Designing a nanobody against a bacterial toxin

The target is a bacterial toxin, possibly just one domain of it, and the binder is a nanobody of 126 residues. All structures and outcomes here are computational predictions, and none is measured in an experiment.

Target sequence: MRELHQPARKHYQRDRLDDKAVLHAAEHVLNSRPLDDEDDPRRWLMIGVDPAGRLLEVVSLIFDDGYELIIHAMKARSQHLTDL

Starting nanobody: QVQLQESGGGLVQAGGSLRLSCAASGGSDDFFRMAWFRQAPGKAREFAAGIYDVGGYADYEDSVKGRFTISRDNAKNTMYLQMNSLKPEDTAVYYCAAIAYFSYASNKDPDSYDYWGKGTQVTVSS

In silico complex, binder last:
Amino acid sequence: MRELHQPARKHYQRDRLDDKAVLHAAEHVLNSRPLDDEDDPRRWLMIGVDPAGRLLEVVSLIFDDGYELIIHAMKARSQHLTDL
Amino acid sequence: QVQLQESGGGLVQAGGSLRLSCAASGGSDDFFRMAWFRQAPGKAREFAAGIYDVGGYADYEDSVKGRFTISRDNAKNTMYLQMNSLKPEDTAVYYCAAIAYFSYASNKDPDSYDYWGKGTQVTVSS
Repeated sequence: MRELHQPARKHYQRDRLDDKAVLHAAEHVLNSRPLDDEDDPRRWLMIGVDPAGRLLEVVSLIFDDGYELIIHAMKARSQHLTDL
Repeated sequence: QVQLQESGGGLVQAGGSLRLSCAASGGSDDFFRMAWFRQAPGKAREFAAGIYDVGGYADYEDSVKGRFTISRDNAKNTMYLQMNSLKPEDTAVYYCAAIAYFSYASNKDPDSYDYWGKGTQVTVSS
């Protein structure tokens, strides 16, 4: 189950992203890496594609029970693209 | 303006217990993550325990696992650290810290934290 953290929604709406774009990118991931070494929960950085073909960077808390919470999203920064 | 205030520090014998509190004020909404850091004399400030605003999920530095319990009361905007089975090496200034929204840096890195308290001294005698 994947959900949107409300503070993240407030932030990415300022970047003119809507919930559909962010959720689509989280389901169409080109690359990902962990931001934490801990087992549960763990932050994951993902680079995904929205319906318009934009690259978004999305950060999720991923829990061992399968719960996922999107805590950050924005249009992908060039420094993260070169790290793929 | 956000202010974090620690309390509950003091002197305790080895094997004893203390409960630290961190009260948040200044009009902030819920913090995404709150944490306790500690700084022993002559050492760098180090992560001890942290807690997310979602589900009350907590994580601990290995040396305090099983002895320390972090908790959070969102209705009071207060975080707690229950410290049991205290050892002389737990002697440090304990700092409350908070992340308002998000940081790419590790949640165990002090540089990820936007707000800091002034610290409370914990001294554990042998």

Numbering runs sequentially along each chain, without an antibody scheme. In the starting design, the nanobody's CDR3 loop lies across the target's strands. Its Phe102 rests on target Val59, Ile71 and His72, flanked by Tyr101 and Tyr104, while the backbone at 103 and 105 hydrogen-bonds to target Arg43. From CDR2, Tyr52, Val54 and Tyr57 cover target Pro41, Leu61, Phe63 and Leu69, and Asp53 hydrogen-bonds to target His5. Phe32 of CDR1 meets target Leu61 and Ile71.

Every substitution is in the nanobody, and each round is compared with the current lead, initially the starting design.

Round 1. Problem: What do Tyr101Ser and Tyr104Asn do to CDR3? Solution: The design is far less likely to bind, by the model, and cannot be placed reliably. In the lead, Tyr101 lies against target Pro7, Ala8, His11 and His72, and Tyr104 hydrogen-bonds to target Glu57 and His72. Small polar side chains probably cannot replace the rings' reach and surface.

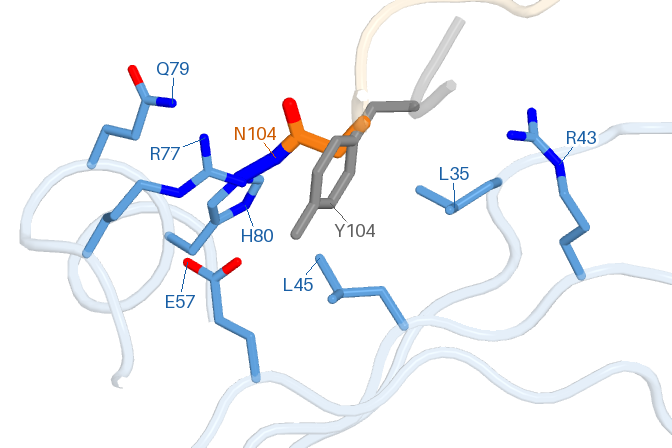
Tyr104Asn near target Arg43, Glu57 and His80, with the old side chain gray, the new one orange and target residues blue. Each close-up shows one of several predicted models, with close polar atoms joined by dashes; a bond that most other predictions lack is treated as absent in the text.

Round 2. Problem: How do Tyr101Phe, Phe102Pro and Tyr104Phe fare together? Solution: They are predicted to be harmful, leaving the pose uncertain. Both tyrosines lose hydroxyls capable of hydrogen bonding, while proline removes the ring over target Val59 and Ile71 and constrains the backbone. Any of these could be responsible.

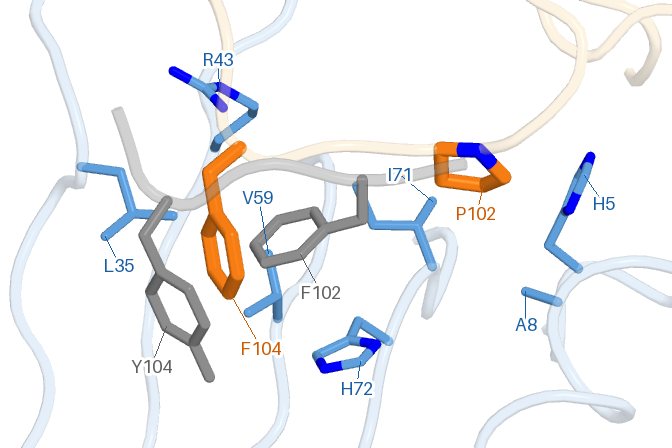
Tyr104Phe and Phe102Pro near target Val59, Ile71 and His72.

Round 3. Problem: What follows from Phe102Trp with Ser106Ile? Solution: The pair is computed to be unfavorable, and no dependable pose emerges. Tryptophan may be too bulky where Phe102 sits, or isoleucine may crowd target Asp36 and Arg43, which Ser106 only grazes.

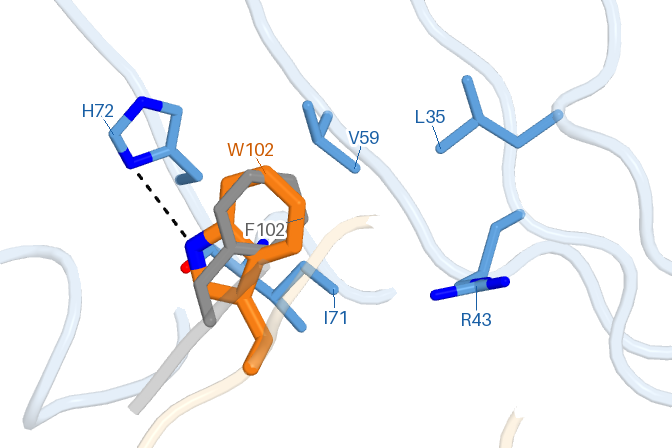
Phe102Trp near target Val59, Ile71 and His72.

Round 4. Problem: What does Tyr57Lys do in CDR2? Solution: It is predicted to be helpful and enters the current lead. Lysine keeps the tyrosine's contacts with target Pro41 and Phe63 and adds a salt bridge to target Asp40. A long hydrocarbon stem with a positive tip seems to suit this boundary between nonpolar and acidic surface.

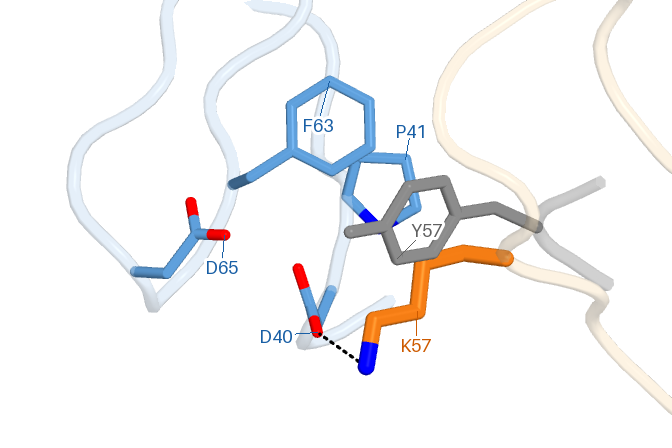
Tyr57Lys near target Asp40, Pro41 and Phe63.

Round 5. Problem: How does CDR2 respond to Tyr52Phe and Gly55Asp? Solution: By the model, binding becomes much less likely. Residue 52 keeps target Pro41 but loses Leu61, and Asp53 loses its hydrogen bond to target His5. Asp55 lies against target Phe63, where a negative charge may be unwelcome with target Asp65 nearby. New contacts from Tyr104 do not compensate.

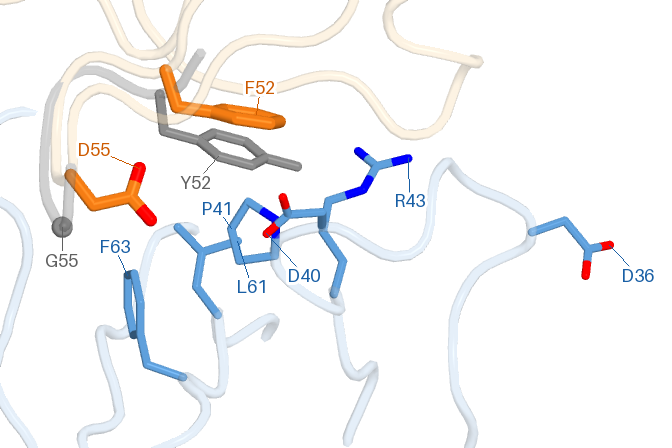
Tyr52Phe and Gly55Asp near target Pro41, Leu61 and Phe63.

Round 6. Problem: What comes of Phe102Asp and Ala105Asp in CDR3? Solution: They are computed to be strongly unfavorable. Asp102 forms a salt bridge with target Arg43 but gives up Val59, and Ser103 loses its backbone bond to Arg43, although residue 105 keeps its own. The salt bridge apparently cannot make up for replacing a ring with a charge on hydrophobic surface.

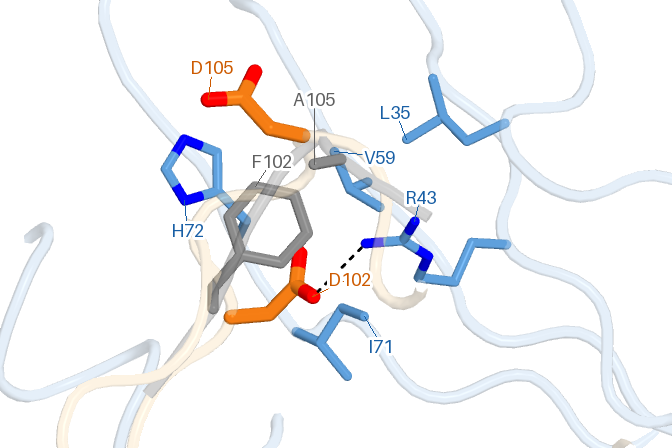
Phe102Asp and Ala105Asp near target Arg43, Val59 and Ile71.

Round 7. Problem: Where do Asp59Ile and Lys108Arg take the design? Solution: It is more likely to bind, by the model, and both are kept. Neither old residue holds a steady contact, whereas Ile59 touches target Glu38 and Arg108 forms a salt bridge with it. Removing an acid and supplying arginine plausibly suits this acidic loop. Phe102 and Tyr104 also gain target Leu35, though Phe32 loses Leu61 and the nanobody's Arg33 approaches the similarly charged target Arg43.

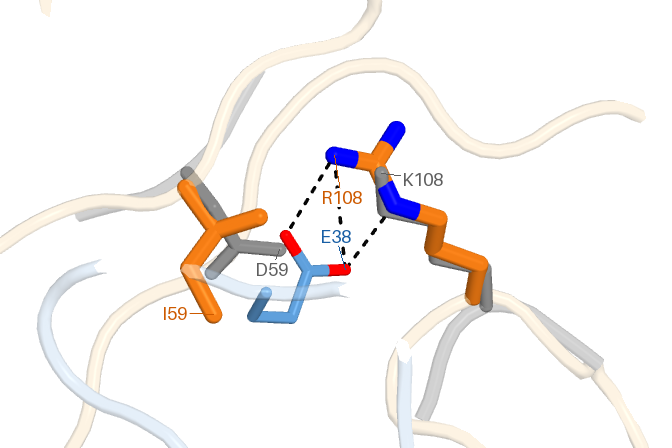
Asp59Ile and Lys108Arg beside target Glu38.

Round 8. Problem: What is the effect of Lys57Tyr with Tyr104Phe? Solution: The combination is predicted to be harmful. Tyr57 gives up the salt bridge to target Asp40, undoing round 4. Phe104 gains contact with target Leu45 and His80 and a backbone bond to Arg43, but loses the hydrogen bonds to Glu57 and Arg77. The reversal alone could explain the decline, so the hydroxyl's value stays uncertain.

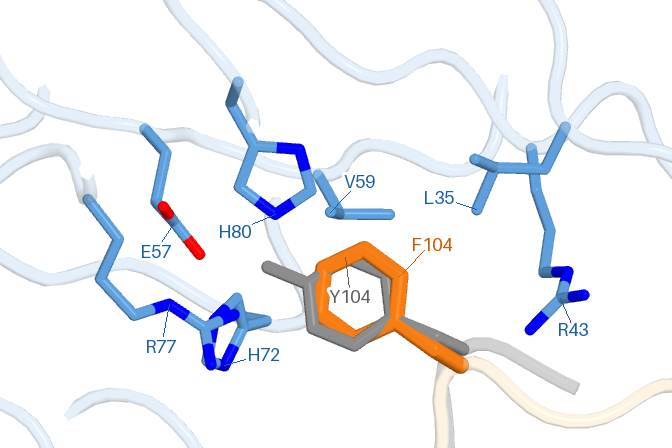
Tyr104Phe near target Glu57, His72 and Arg77.

Round 9. Problem: How do Phe102Tyr and Ser103Glu affect CDR3? Solution: Binding is far less likely, by the model, which finds no convincing placement. Tyrosine may bring its hydroxyl into Phe102's hydrophobic seat on target Leu35, Val59 and Ile71, and glutamate may disturb the backbone bond from 103 to target Arg43.

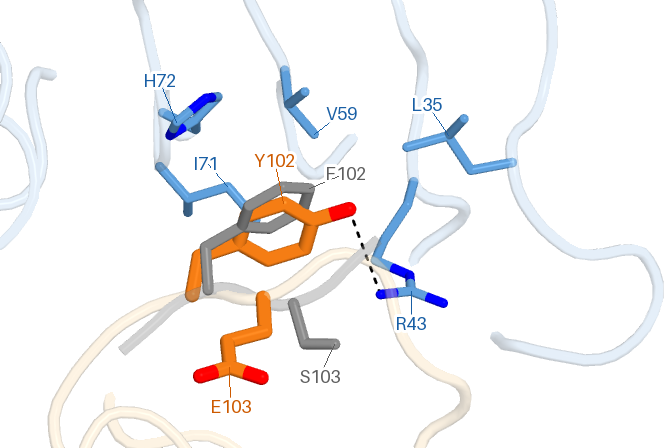
Phe102Tyr and Ser103Glu near target Leu35, Arg43 and Val59.

Round 10. Problem: What do Arg33Tyr, Gly55Arg and Ile99Gln do jointly? Solution: They are computed to be favorable and join the lead. Where glycine only brushes target Phe63, Arg55 lies along Phe63 and Tyr67 and forms a salt bridge with Asp65. Tyr33 removes the positive charge near target Arg43, and residue 99 remains without steady contact. Tyr104 trades its hydrogen bond to target Arg77 for a backbone bond to Arg43. Added contact and relieved repulsion may both contribute.

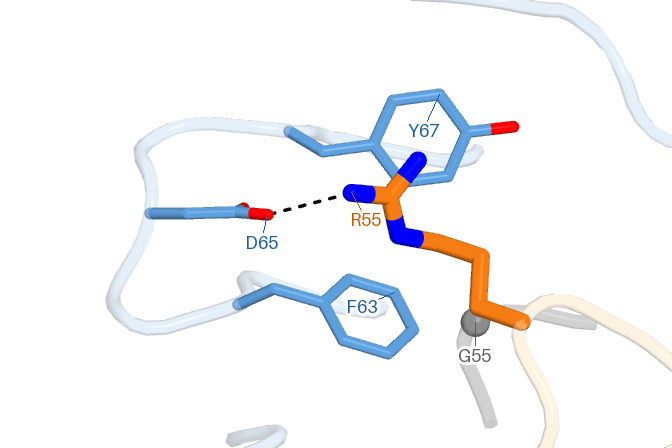
Gly55Arg near target Phe63, Asp65 and Tyr67.

Round 11. Problem: What happens with Phe32His and Phe102Ala? Solution: The model makes this design less likely to bind. His32 loses target Leu61, Ala102 retains only Ile71, and neighboring Tyr101 lets go of target Ala8 and His72. This suggests that the ring at 102 both covers hydrophobic surface and steadies the loop.

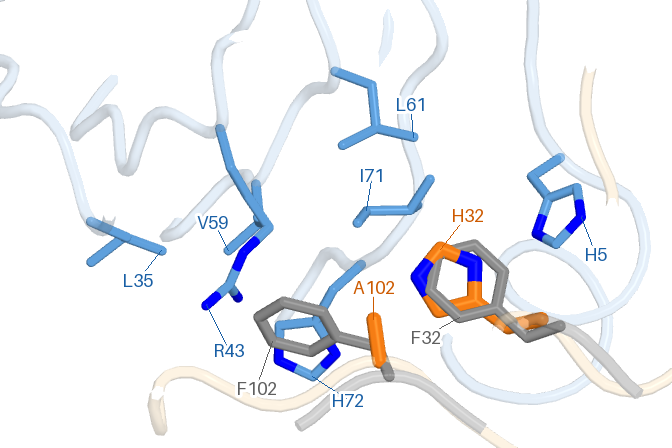
Phe102Ala and Phe32His near target Val59, Leu61 and Ile71.

Round 12. Problem: What about Phe32Tyr with Arg55Leu? Solution: The pair is predicted to be harmless but brings no gain, so the lead stands. Tyr32 keeps target Ile71 while losing His5 and Leu61. Leu55 still covers target Phe63 and Tyr67 without the salt bridge to Asp65. Unless the substitutions offset each other, that bridge seems dispensable.

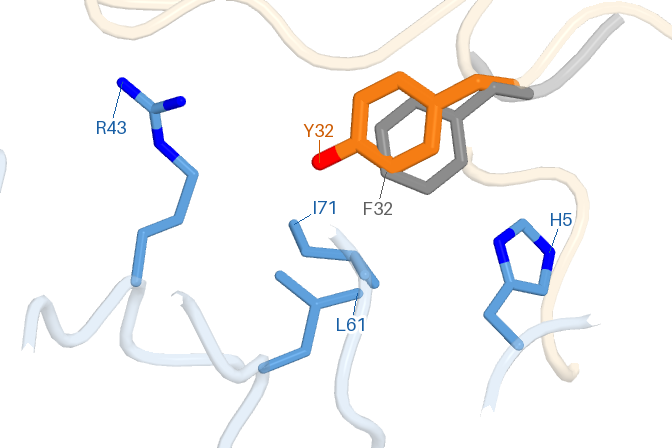
Phe32Tyr near target His5, Leu61 and Ile71.

Round 13. Problem: What does Ser28Thr do in CDR1? Solution: It is computed to be neutral and is not kept. Neither residue holds a steady contact with the target, so the extra methyl group probably has little to act on.

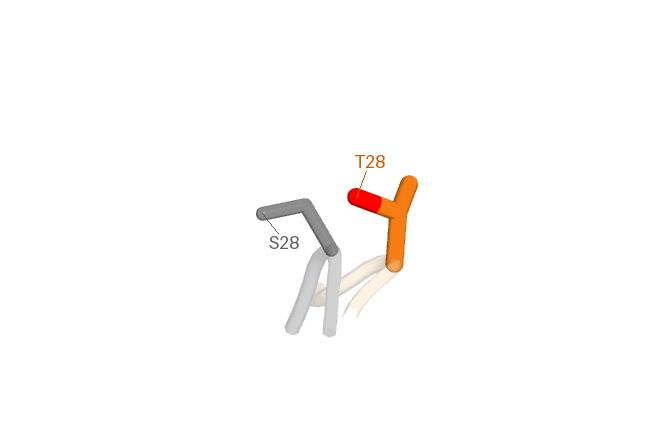
Ser28Thr, with no target residue close enough to draw.

Round 14. Problem: How do Asp30Ser in CDR1 and Ala100Glu in CDR3 fare? Solution: They are predicted to be helpful and are carried forward. Neither position touches the target steadily before or after, so the contacts do not explain the gain.

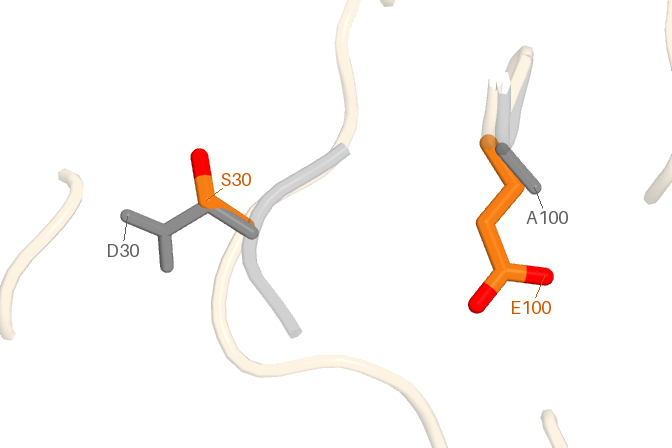
Asp30Ser and Ala100Glu, with no target residue close enough to draw.

Round 15. Problem: What results from Phe32Gln and Asn107Trp? Solution: The outcome is computed to be highly unfavorable. Gln32 loses target Ile71. Trp107 spreads across target Asp39, Pro41, Arg43 and Leu61, where asparagine only skims Arg43. Meanwhile Phe102 loses target Leu35, and Tyr104 loses its hydrogen bonds to Arg43 and His72. The bulky ring may gain its contacts by shifting the rest of CDR3.

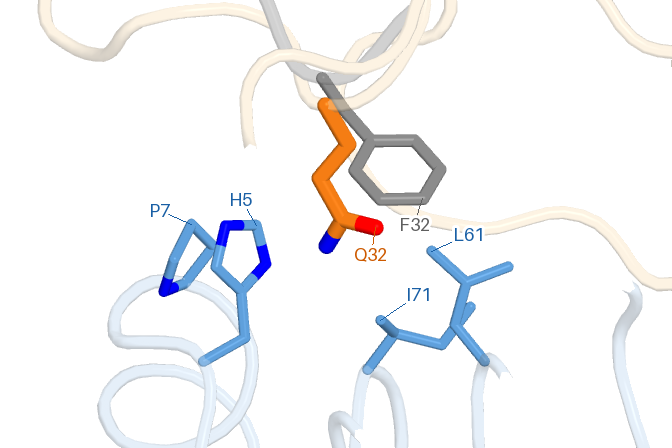
Phe32Gln near target His5, Leu61 and Ile71.

Round 16. Problem: What do Ile59Tyr and Ser103Asp change? Solution: Binding becomes less likely, by the model. Tyr59 presses against target Glu38, Asp40 and Pro41, which isoleucine now only grazes, and hydrogen-bonds to the Pro41 backbone. Asp103 keeps the backbone bond to target Arg43, but Tyr104 loses its hydrogen bond to His72. That loss may matter, though the contacts give no clear explanation.

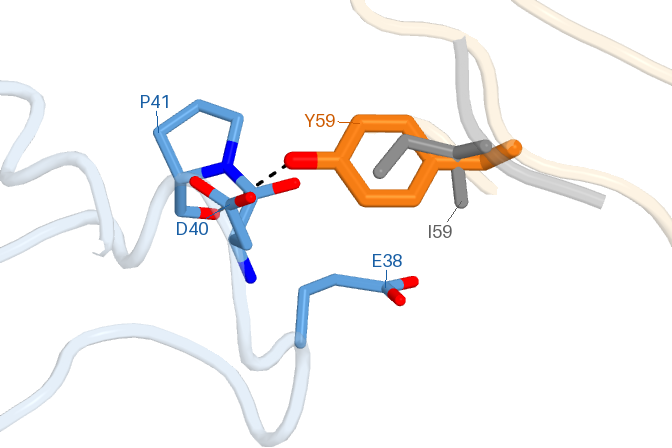
Ile59Tyr near target Glu38, Asp40 and Pro41.

Round 17. Problem: How does the design take Val54Thr, Tyr104Ala and Ser106Ala? Solution: The set is predicted to be harmful. Contacts at 54 and 106 are unchanged. Ala104 keeps the backbone bond to target Arg43 but loses Leu35, Glu57, Val59, His72 and His80, making the missing tyrosine the likeliest cause.

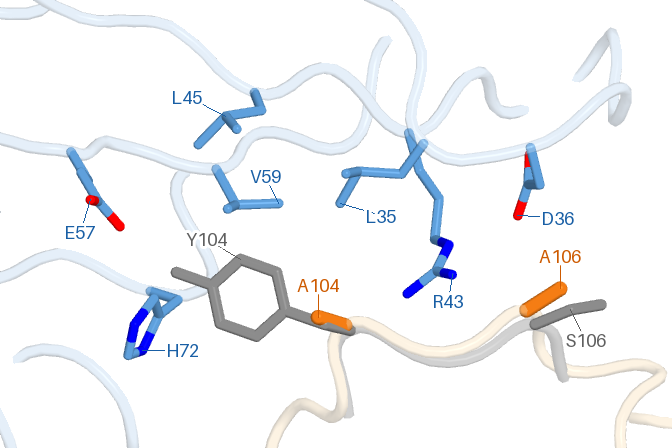
Tyr104Ala and Ser106Ala near target Arg43, Glu57 and His72.

Round 18. Problem: What follows from Ile59Asp, Tyr104Trp and Ala105Gly? Solution: Together they are computed to be unfavorable. Asp59 puts a negative charge beside target Glu38. Trp104 covers the tyrosine's surface plus target Leu45, but lacks its hydrogen bonds to Arg43, Glu57 and His72. Gly105 keeps its backbone bond to Arg43. Repulsion and lost hydrogen bonds are both plausible causes.

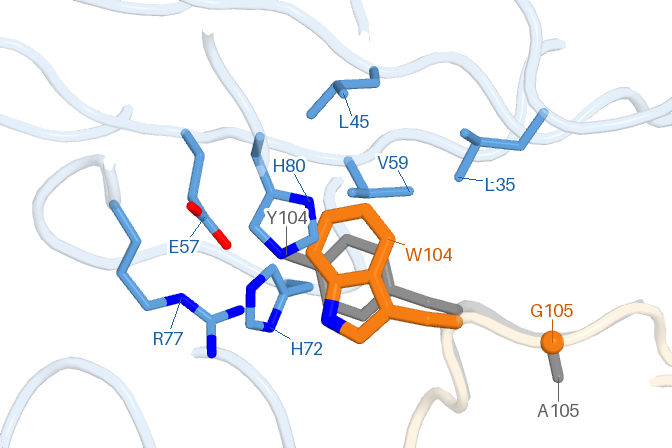
Tyr104Trp and Ala105Gly near target Leu45, Glu57 and His72.

Round 19. Problem: What do Gly56Asn and Ala105Gly do as a pair? Solution: The design is more likely to bind, by the model, and both are kept. Asn56, like the glycine before it, has no steady contact, Gly105 preserves the backbone bond to target Arg43, and Val54 gains target Phe63. The contacts explain little, but the result suggests Gly105 is not the main problem in round 18.

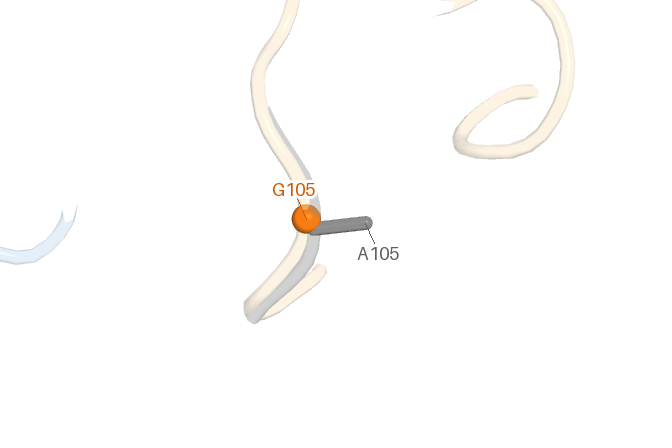
Ala105Gly, with no target residue close enough to draw.

The round 19 design is the best overall, with a confidently modelled interface, and is predicted to be far more likely to bind than the start. It carries Asp30Ser, Arg33Tyr, Gly55Arg, Gly56Asn, Tyr57Lys, Asp59Ile, Ile99Gln, Ala100Glu, Ala105Gly and Lys108Arg.

Final nanobody: QVQLQESGGGLVQAGGSLRLSCAASGGSDSFFYMAWFRQAPGKAREFAAGIYDVRNKAIYEDSVKGRFTISRDNAKNTMYLQMNSLKPEDTAVYYCAAQEYFSYGSNRDPDSYDYWGKGTQVTVSS

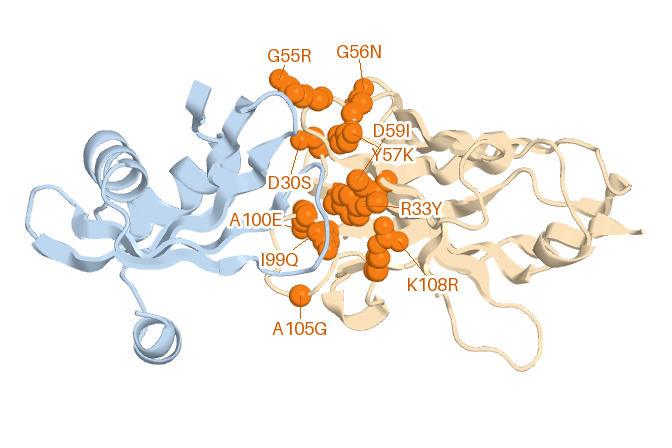
The final complex, with the target pale blue, the nanobody pale orange and side chains that differ from the start as orange spheres.

What does this target want from a binder? The predictions favor an aromatic core in CDR3: Tyr101 against the target's Pro7 to His11 helix, Phe102 on target Leu35, Val59 and Ile71, and Tyr104 against target His72 and His80 with a hydrogen bond to Glu57. Every round that alters this core fares worse, although each changes several residues. Small residues at 103 and 105 suit the backbone bonds to target Arg43, while Phe32, Tyr52 and Val54 cover the adjoining hydrophobic surface.

Around the core, the predictions favor long, positive side chains facing the target's acidic loops: Lys57 at Asp40, the only gain isolated to one substitution, and Arg108 at Glu38. Position 55 suits arginine or leucine against target Phe63 and Tyr67. With the same caution about combined changes, the predictions argue against acids at 55, 59, 102, 103 and 105, against shrinking or enlarging the core rings, and against a bulky residue at 107 that gains contacts at the core's expense.